# A nanobody against a cyanobacterial S1 motif protein

A phenylalanine on one of the target's helices was the landmark of this site, offering its aromatic ring to any binder that approached. The target was an S1 motif domain-containing protein from Cyanophyceae, and the binder was a 122-residue nanobody. Every structure and every effect on binding described here was inferred by computation, and none was measured.

Target sequence: MNDNDIEIQWEKLKHSFPIGHKFYGEVISVKPYGIFVSLGDQNQNSYKLSGIIDIVTRADHDSLGLPKETFLWPPVGQRVHCKVITYREYNKEIDLRLVK

Starting nanobody: EVQLVESGGGLVQPGRSLTLSCAASGFTVSNYLMGWYRQAPGKQRELVAAIRGDKTGYADSVKGRFTISRDNAKNSIYLQMNSLRPEDTALYYCALMVLPYDSGGYWEVAYWGQGTQVTVSS

Computed backbone of the complex, before any changes:
């Protein structure tokens, strides 16, 4: 598979998930540094690109990073309400925060 | 029917200790995230300590002084409060916490106890 295929998918995902966009996703994995969230099982996501919520200080009035106590993190399978914050171009991951 | 009954509050001098108890019925405490909250006059309720399985966590203001524990045989949780200070004065609540699928990923308190008063004063 050539680099153009994954780059095309990445650009399409960014258009579907613009900065500030809010959506409900599902936790697909939990790591020591954060949780990974599904961006949907759309046909265009064949490379299974995902979002990530990590530990951040509260930076605005309507969104949060994860608490420091990992036993309080949403587990795999939990539905989470997310906001798109920015893009991690080097890993092709979407930075998310939890929102109410 | 879920019930949470706190006890063990009282008036104590600074530097003394108290143990709060919360007896639960209608559910098995070892299966859930349980917490102690407190509410000082004019302030919002704040989470003080939480326990889930073998994991515990504490608010920074009480770390090293307070210990949460669970007795599965009595279906109860406890808060051991050492080196009490006047700023620990509050109404203390036992809480059963849940993570509903639709909560957006946020823990919620499903049930509160009625509270037990702790007053730390000279």
């Amino acid at each position: 598979m050539n680099d153009n295929d994954i780059e095309i998918q990445w650009e399409k995902l960014k258009h579907s998930f613009p900065i500030g966009h809010k959506f409900y996703g599902e936790v697909i994995s939990v790591k020591p540094y954060g949780i990974f969230v599904s961006l949907g099982d759309q046909n265009q996501n064949s490379y299974k690109l995902s979002g990530i919520i990590d530990i951040v200080t509260r930076a605005d009035h309507d969104s949060l990073g994860l608490p420091k106590e990992t036993f309080l993190w949403p587990p795999v399978g939990q539905r989470v309400h997310c906001k798109v914050i920015t893009y991690r171009e080097y890993n092709k991951e979407i930075d998310l925060r939890l929102v109410k | 029917e879920v019930q949470l009954v706190e006890s063990g509050g009282g008036l104590v001098q600074p530097g003394r200790s108290l143990t709060l108890s919360c007896a639960a019925s209608g559910f098995t405490v070892s299966n859930y995230l349980m917490g102690w909250y407190r509410q000082a006059p004019g302030k919002q309720r704040e989470l003080v300590a939480a326990i889930r399985g073998d994991k515990t966590g504490y608010a920074d203001s009480v770390k090293g002084r307070f210990t949460i524990s669970r007795d599965n045989a009595k279906n109860s949780i406890y808060l051991q409060m050492n080196s009490l200070r006047p700023e620990d004065t509050a109404l203390y609540y036992c809480a059963l916490m849940v993570l509903p699928y639709d909560s957006g990923g946020y823990w919620e308190v499903a049930y509160w106890g009625q509270g037990t008063q702790v007053t730390v004063s000279s």

Numbering ran sequentially along each chain, without an antibody scheme. In the starting model, the binder's CDR1 and CDR2 gathered around that phenylalanine, F71, while CDR3 followed the target strand from Q78 to H81. Each trial mutated the parent, meaning the best design so far, and was judged against it.

## Trial 1: K55F+G57F

With K55F+G57F, computed binding went down sharply. In the parent's CDR2, K55 rested against target F71 and G57 only grazed it. The variant could not be placed reliably. Aromatic rings often pack well together, but perhaps there was too little room for these.

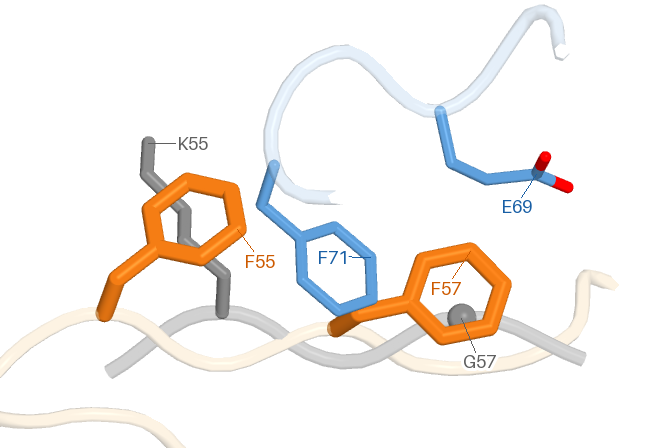
G57F and K55F near target E69 and F71, with old side chains in gray, new ones in orange and target residues in blue. Throughout, dashed lines are the polar contacts of just the one model drawn; the discussion ignores those that don't recur across predictions.

## Trial 2: R52L+Y101V

R52L+Y101V underperformed in silico. Binder R52 had packed against target F71 and hydrogen-bonded to its backbone, while Y101, in CDR3, lay against target R79 and bonded to Q78 through its own backbone. No dependable pose emerged. Leucine's inability to form the side-chain bond, or valine's shorter reach, may have mattered.

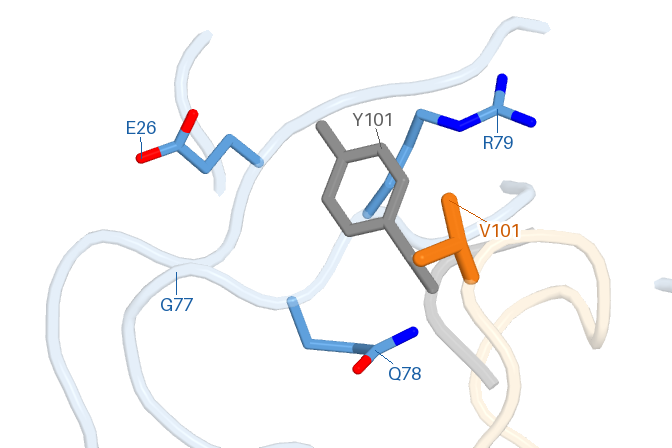
Y101V with target E26, G77, Q78 and R79.

## Trial 3: G104E+Y106L

G104E+Y106L was predicted to be very harmful. In the parent's CDR3, G104 shared a backbone hydrogen bond with target H81, and Y106 covered a largely hydrophobic target patch of L64, L98, V99 and K100. The new arrangement was uncertain. Glutamate may have strained a backbone suited to glycine, or leucine may have covered the patch less well.

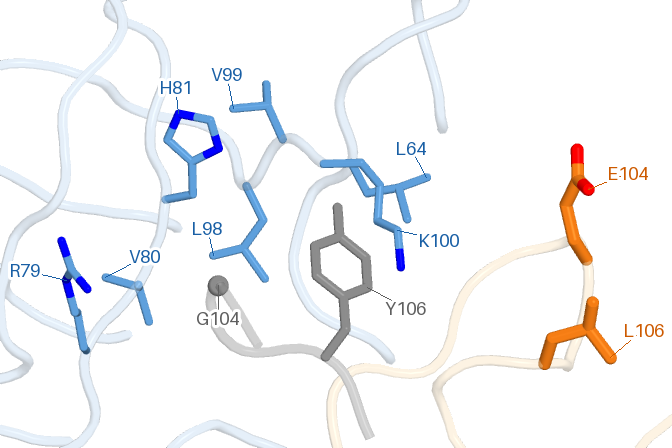
Y106L and G104E laid onto the parent's pose, near target L64, H81, L98, V99 and K100.

## Trial 4: Y101E+Y106I

Predicted affinity decreased with Y101E+Y106I. The binder gave up the ring lying on target R79 and the ring covering the hydrophobic patch. Glutamate might have been expected to pair with that arginine, and isoleucine to suit the patch, but no trustworthy model supported either idea.

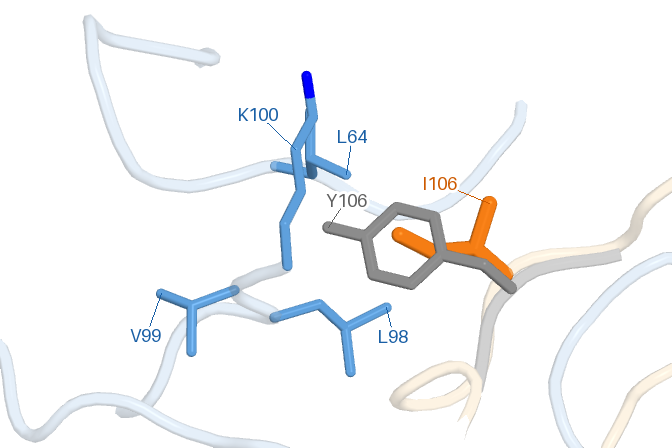
Y106I with target L64, L98, V99 and K100.

## Trial 5: V98L+Y101K

V98L+Y101K came out far behind in the prediction. The binder's V98, in CDR3, had made no consistent contact, whereas Y101 had leaned on target R79. Lysine could have been repelled by that arginine, although with the pose unresolved, an effect of leucine on the loop's shape remained possible.

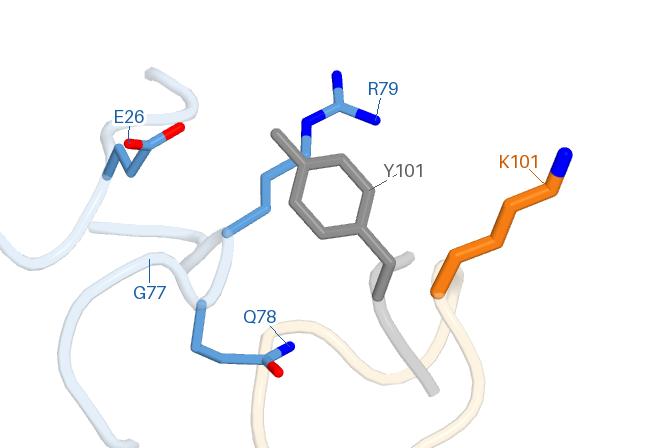
Y101K superimposed on the parent's pose, with target E26, G77, Q78 and R79.

## Trial 6: Y58H+Y106D

Computed binding fell steeply with Y58H+Y106D. In CDR2, Y58 had merely brushed target E69, while binder Y106 had sat on the hydrophobic patch. The variant found no convincing placement. The cost of pulling a charged aspartate out of water and against leucines was a plausible cause, though it was not tested alone.

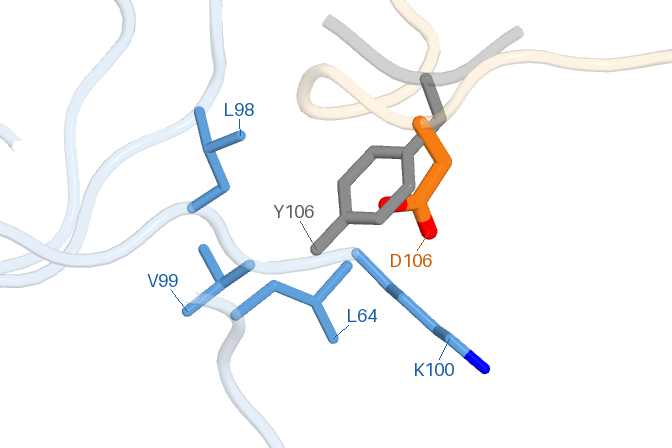
Y106D beside target L64, L98, V99 and K100.

## Trial 7: G57V+D102G

G57V+D102G underperformed badly in silico. Binder G57 had only glancing contact with target F71, as did D102, in CDR3, with target R79. Such light contacts did not explain the loss, and the variant's pose was unclear. Removing one glycine and adding another may have changed how the loops folded.

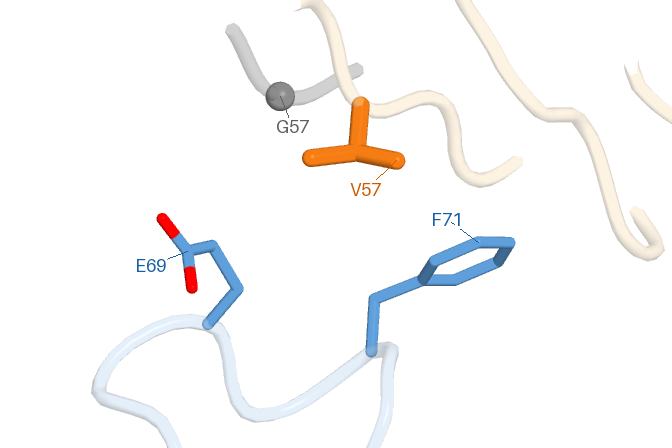
G57V near target E69 and F71.

## Trial 8: K55E+Y101D

K55E+Y101D was predicted to be harmful. Acidic residues replaced the binder's lysine on target F71 and its tyrosine on target R79, and the new contacts could not be assigned. Aspartate complemented arginine in charge, but may have been too small to stand in for a ring.

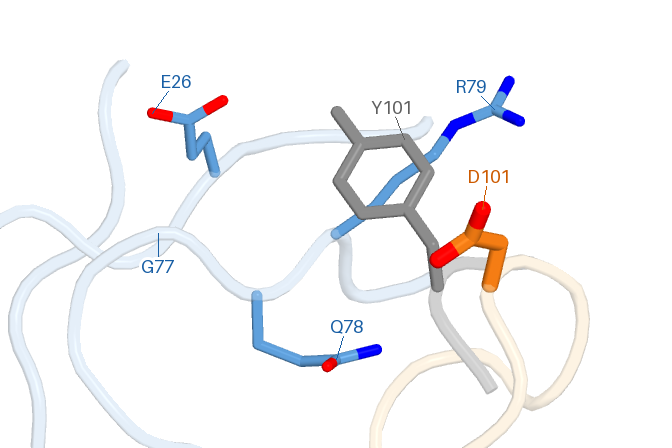
Y101D laid onto the parent's pose, with target E26, G77, Q78 and R79.

## Trial 9: R52N+G105M

Predicted affinity decreased greatly with R52N+G105M. Binder R52 had engaged target F71, and G105 had bonded backbone to backbone with target R79. The modelling settled on no firm pose. Asparagine may have been too short, or methionine may have crowded CDR3 away from the strand.

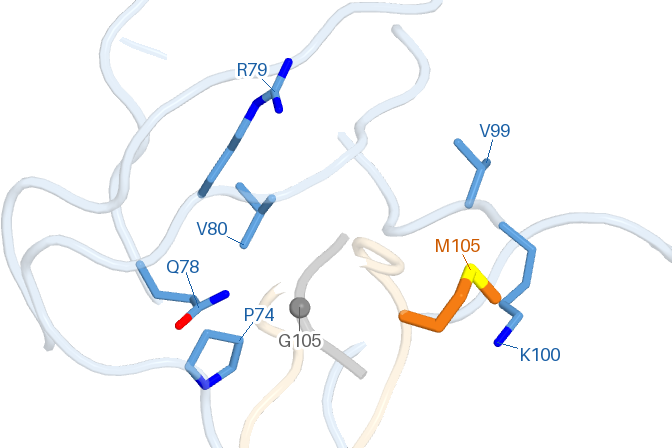
G105M overlaid on the parent's pose, among target P74, Q78, R79, V80, V99 and K100.

## Trial 10: R52K+Y106W

R52K+Y106W came out ahead in the prediction and became the parent. Binder K52 still lay against target F71, though without arginine's hydrogen bond. W106 kept the hydrophobic patch and added a hydrogen bond to the backbone of target V99. The larger ring and its NH group may have helped, but the two mutations could not be credited separately.

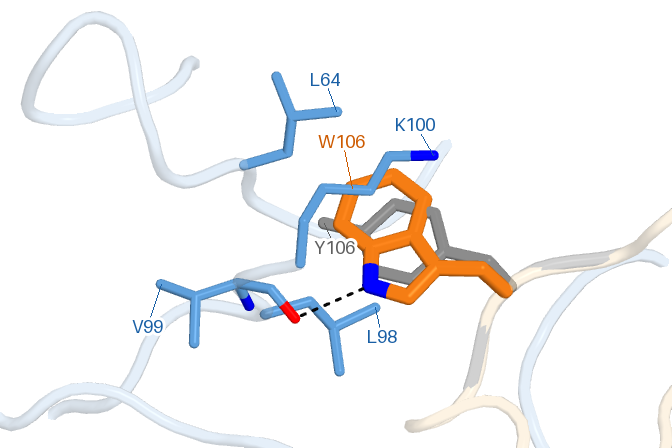
Y106W with target L64, L98, V99 and K100.

## Trial 11: K55E+W106F

Computed binding went up with K55E+W106F, and both mutations were carried forward alongside K52. Binder E55 packed against target F71 as lysine had, and F106 held the patch while losing the bond to target V99. That bond was apparently dispensable, though these contacts did not explain the gain. K55E had also appeared in trial 8, which hinted that Y101D was the trouble there, albeit on a different parent.

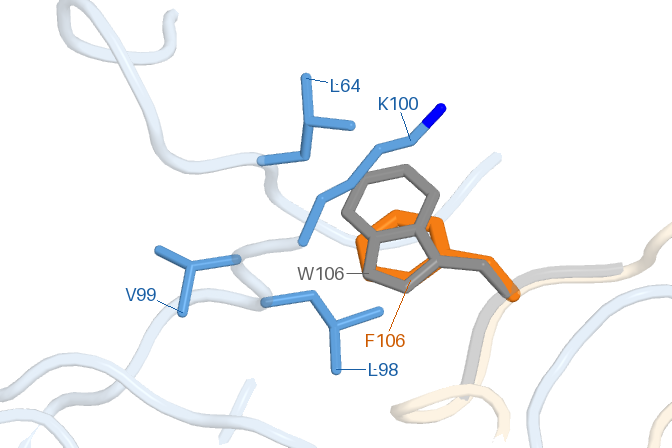
W106F beside target L64, L98, V99 and K100.

## Trial 12: L99Y+Y101Q

L99Y+Y101Q fell far behind the new parent in the prediction. In CDR3, L99 had rested on target Q78, and Y101 on target R79. No reliable complex was obtained. Tyrosine may have been too bulky for the first position, or glutamine a poor replacement for the ring at the second.

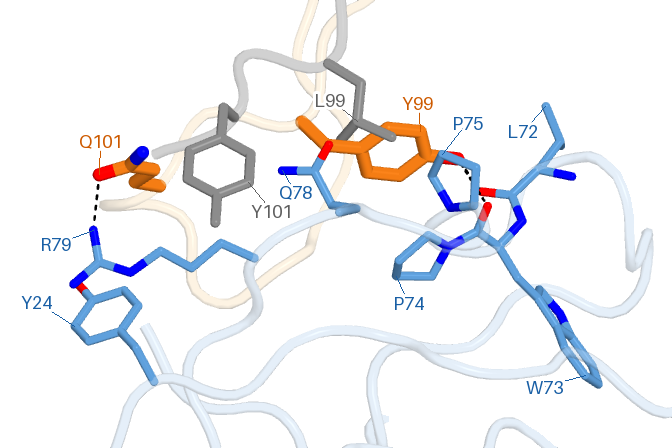
L99Y and Y101Q near target Y24, L72, P75, Q78 and R79.

## Trial 13: Y58S+S103G

Y58S+S103G was predicted to be harmless, leaving binding about level, and the parent was retained. Binder S58 skimmed target E69 just as tyrosine had, while G103 lost the serine's faint contact with target Q78. Neither original side chain seemed to contribute much.

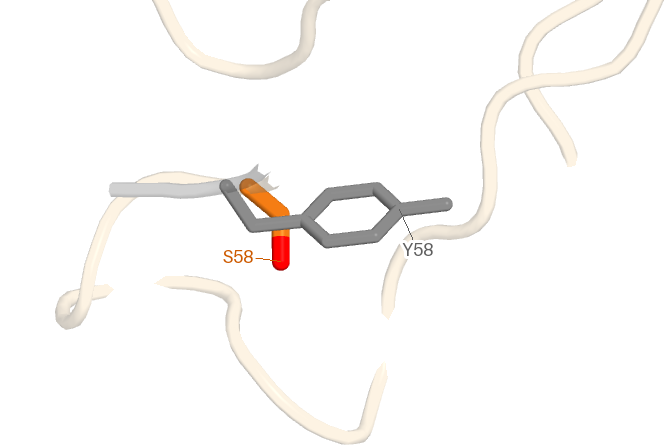
Y58S, with no target residue close enough to be drawn.

## Trial 14: L33I+F106Y

With L33I+F106Y, predicted affinity decreased sharply. In CDR1, L33 had spanned target F71 and L72, but I33 reached only F71. Binder Y106 touched the same patch as phenylalanine. Isoleucine's different branching may have cost important packing, and tyrosine's hydroxyl may have suited the patch less well; the trial could not separate the two.

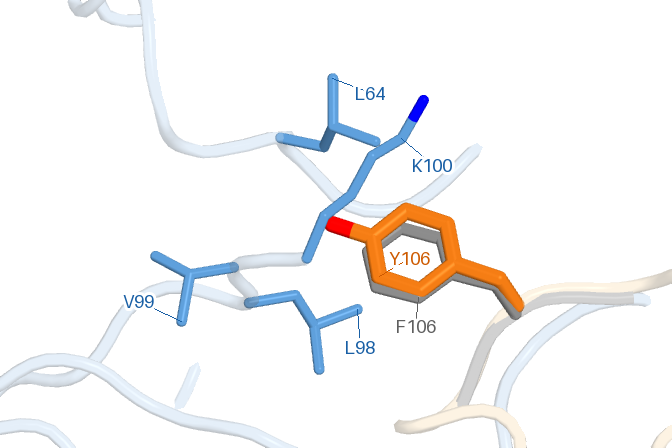
F106Y with target L64, L98, V99 and K100.

## Trial 15: D102T+G104D

D102T+G104D was predicted to be strongly harmful. In this parent, D102 formed a salt bridge with target R79, which neutral threonine could not supply, and G104 bonded to the backbone of target H81. The variant's placement was doubtful. As in trial 3, replacing that glycine with an acid accompanied a large loss, suggesting little tolerance for such a side chain.

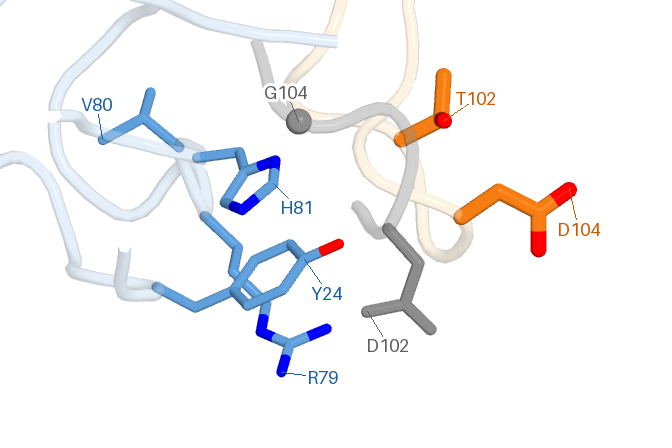
G104D and D102T laid onto the parent's pose, with target Y24, R79, V80 and H81.

## Trial 16: K52F+D102Y

K52F+D102Y underperformed the parent in silico. Binder F52 maintained contact with target F71, and Y102 lay against target R79 where aspartate had made a salt bridge. Packing was perhaps a poor exchange for the charge pair, although F52 could have contributed too.

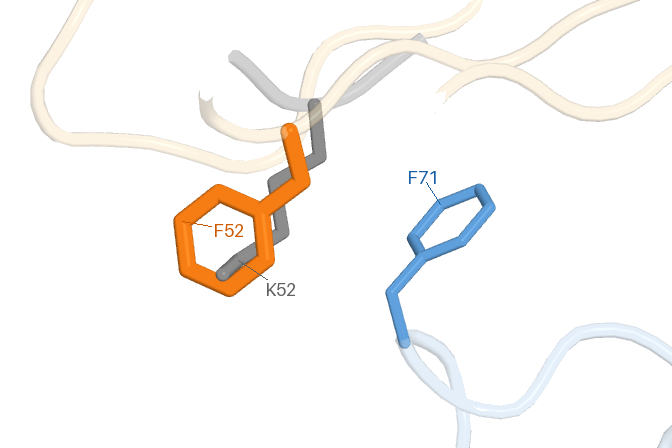
K52F beside target F71.

## Trial 17: E55K+Y101E

Computed binding went down with E55K+Y101E. Binder K55 still touched target F71, and E101 still touched target R79, but the backbone bond to Q78 disappeared, as did the salt bridge from binder D102. Neighbouring acids may have repelled each other and shifted the loop, though the return to lysine could also have mattered.

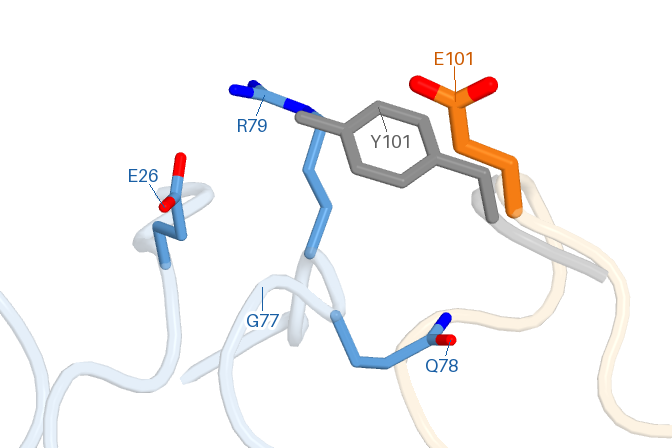
Y101E with target E26, G77, Q78 and R79.

## Trial 18: G57K+F106V

G57K+F106V came out a long way behind in the prediction. Binder G57 had lightly touched target E69 and F71, while F106 had covered the hydrophobic patch. With no secure pose, the explanation stayed tentative: lysine may have been too large for its space, and valine too small for the patch.

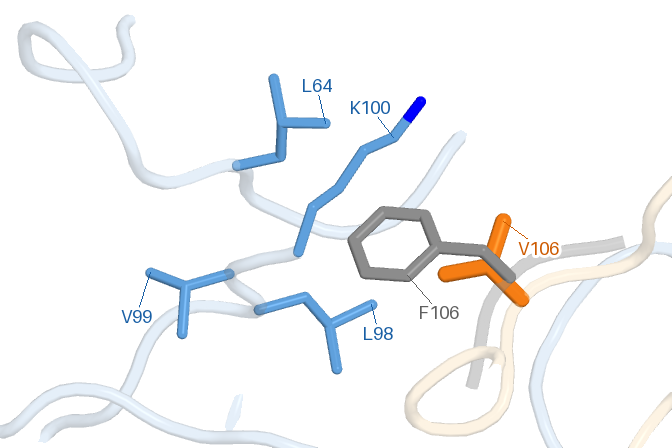
F106V superimposed on the parent's pose, with target L64, L98, V99 and K100.

## What the target wanted from a binder

The best design came from trial 11 and differed from the start by R52K+K55E+Y106F. It far outperformed the start in silico, and its interface was predicted with moderate confidence.

Final nanobody: EVQLVESGGGLVQPGRSLTLSCAASGFTVSNYLMGWYRQAPGKQRELVAAIKGDETGYADSVKGRFTISRDNAKNSIYLQMNSLRPEDTALYYCALMVLPYDSGGFWEVAYWGQGTQVTVSS

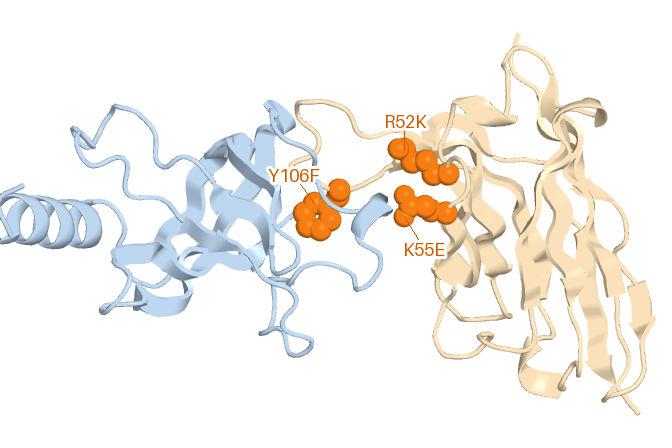
The whole final complex, with the target in pale blue, the binder in pale orange and the side chains that differ from the start as orange spheres.

Around target F71, the predictions favored close packing by binder L33, A50, K52 and E55, with the charged residues presumably lending their hydrocarbon stems. Binder L33 and W107 also engaged target L72. In the framework, D60 paired with target K68 despite the like charge of binder K63 nearby, though neither binder position was varied.

Along the target strand, they favored a CDR3 that kept its backbone hydrogen bonds, from P100 and Y101 to Q78, from G105 to R79 and from G104 to H81. Target R79 was best served by the ring of Y101 together with the acid of D102. On the patch of target L64, L98, V99 and K100, they favored an aromatic residue at binder position 106, with phenylalanine in the best design.

The predictions disfavored variants that replaced binder glycines 57, 104 or 105, removed the ring at 101 or 106, or gave up L33 or D102. Because mutations always came in pairs, each of these preferences remained an inference about its position.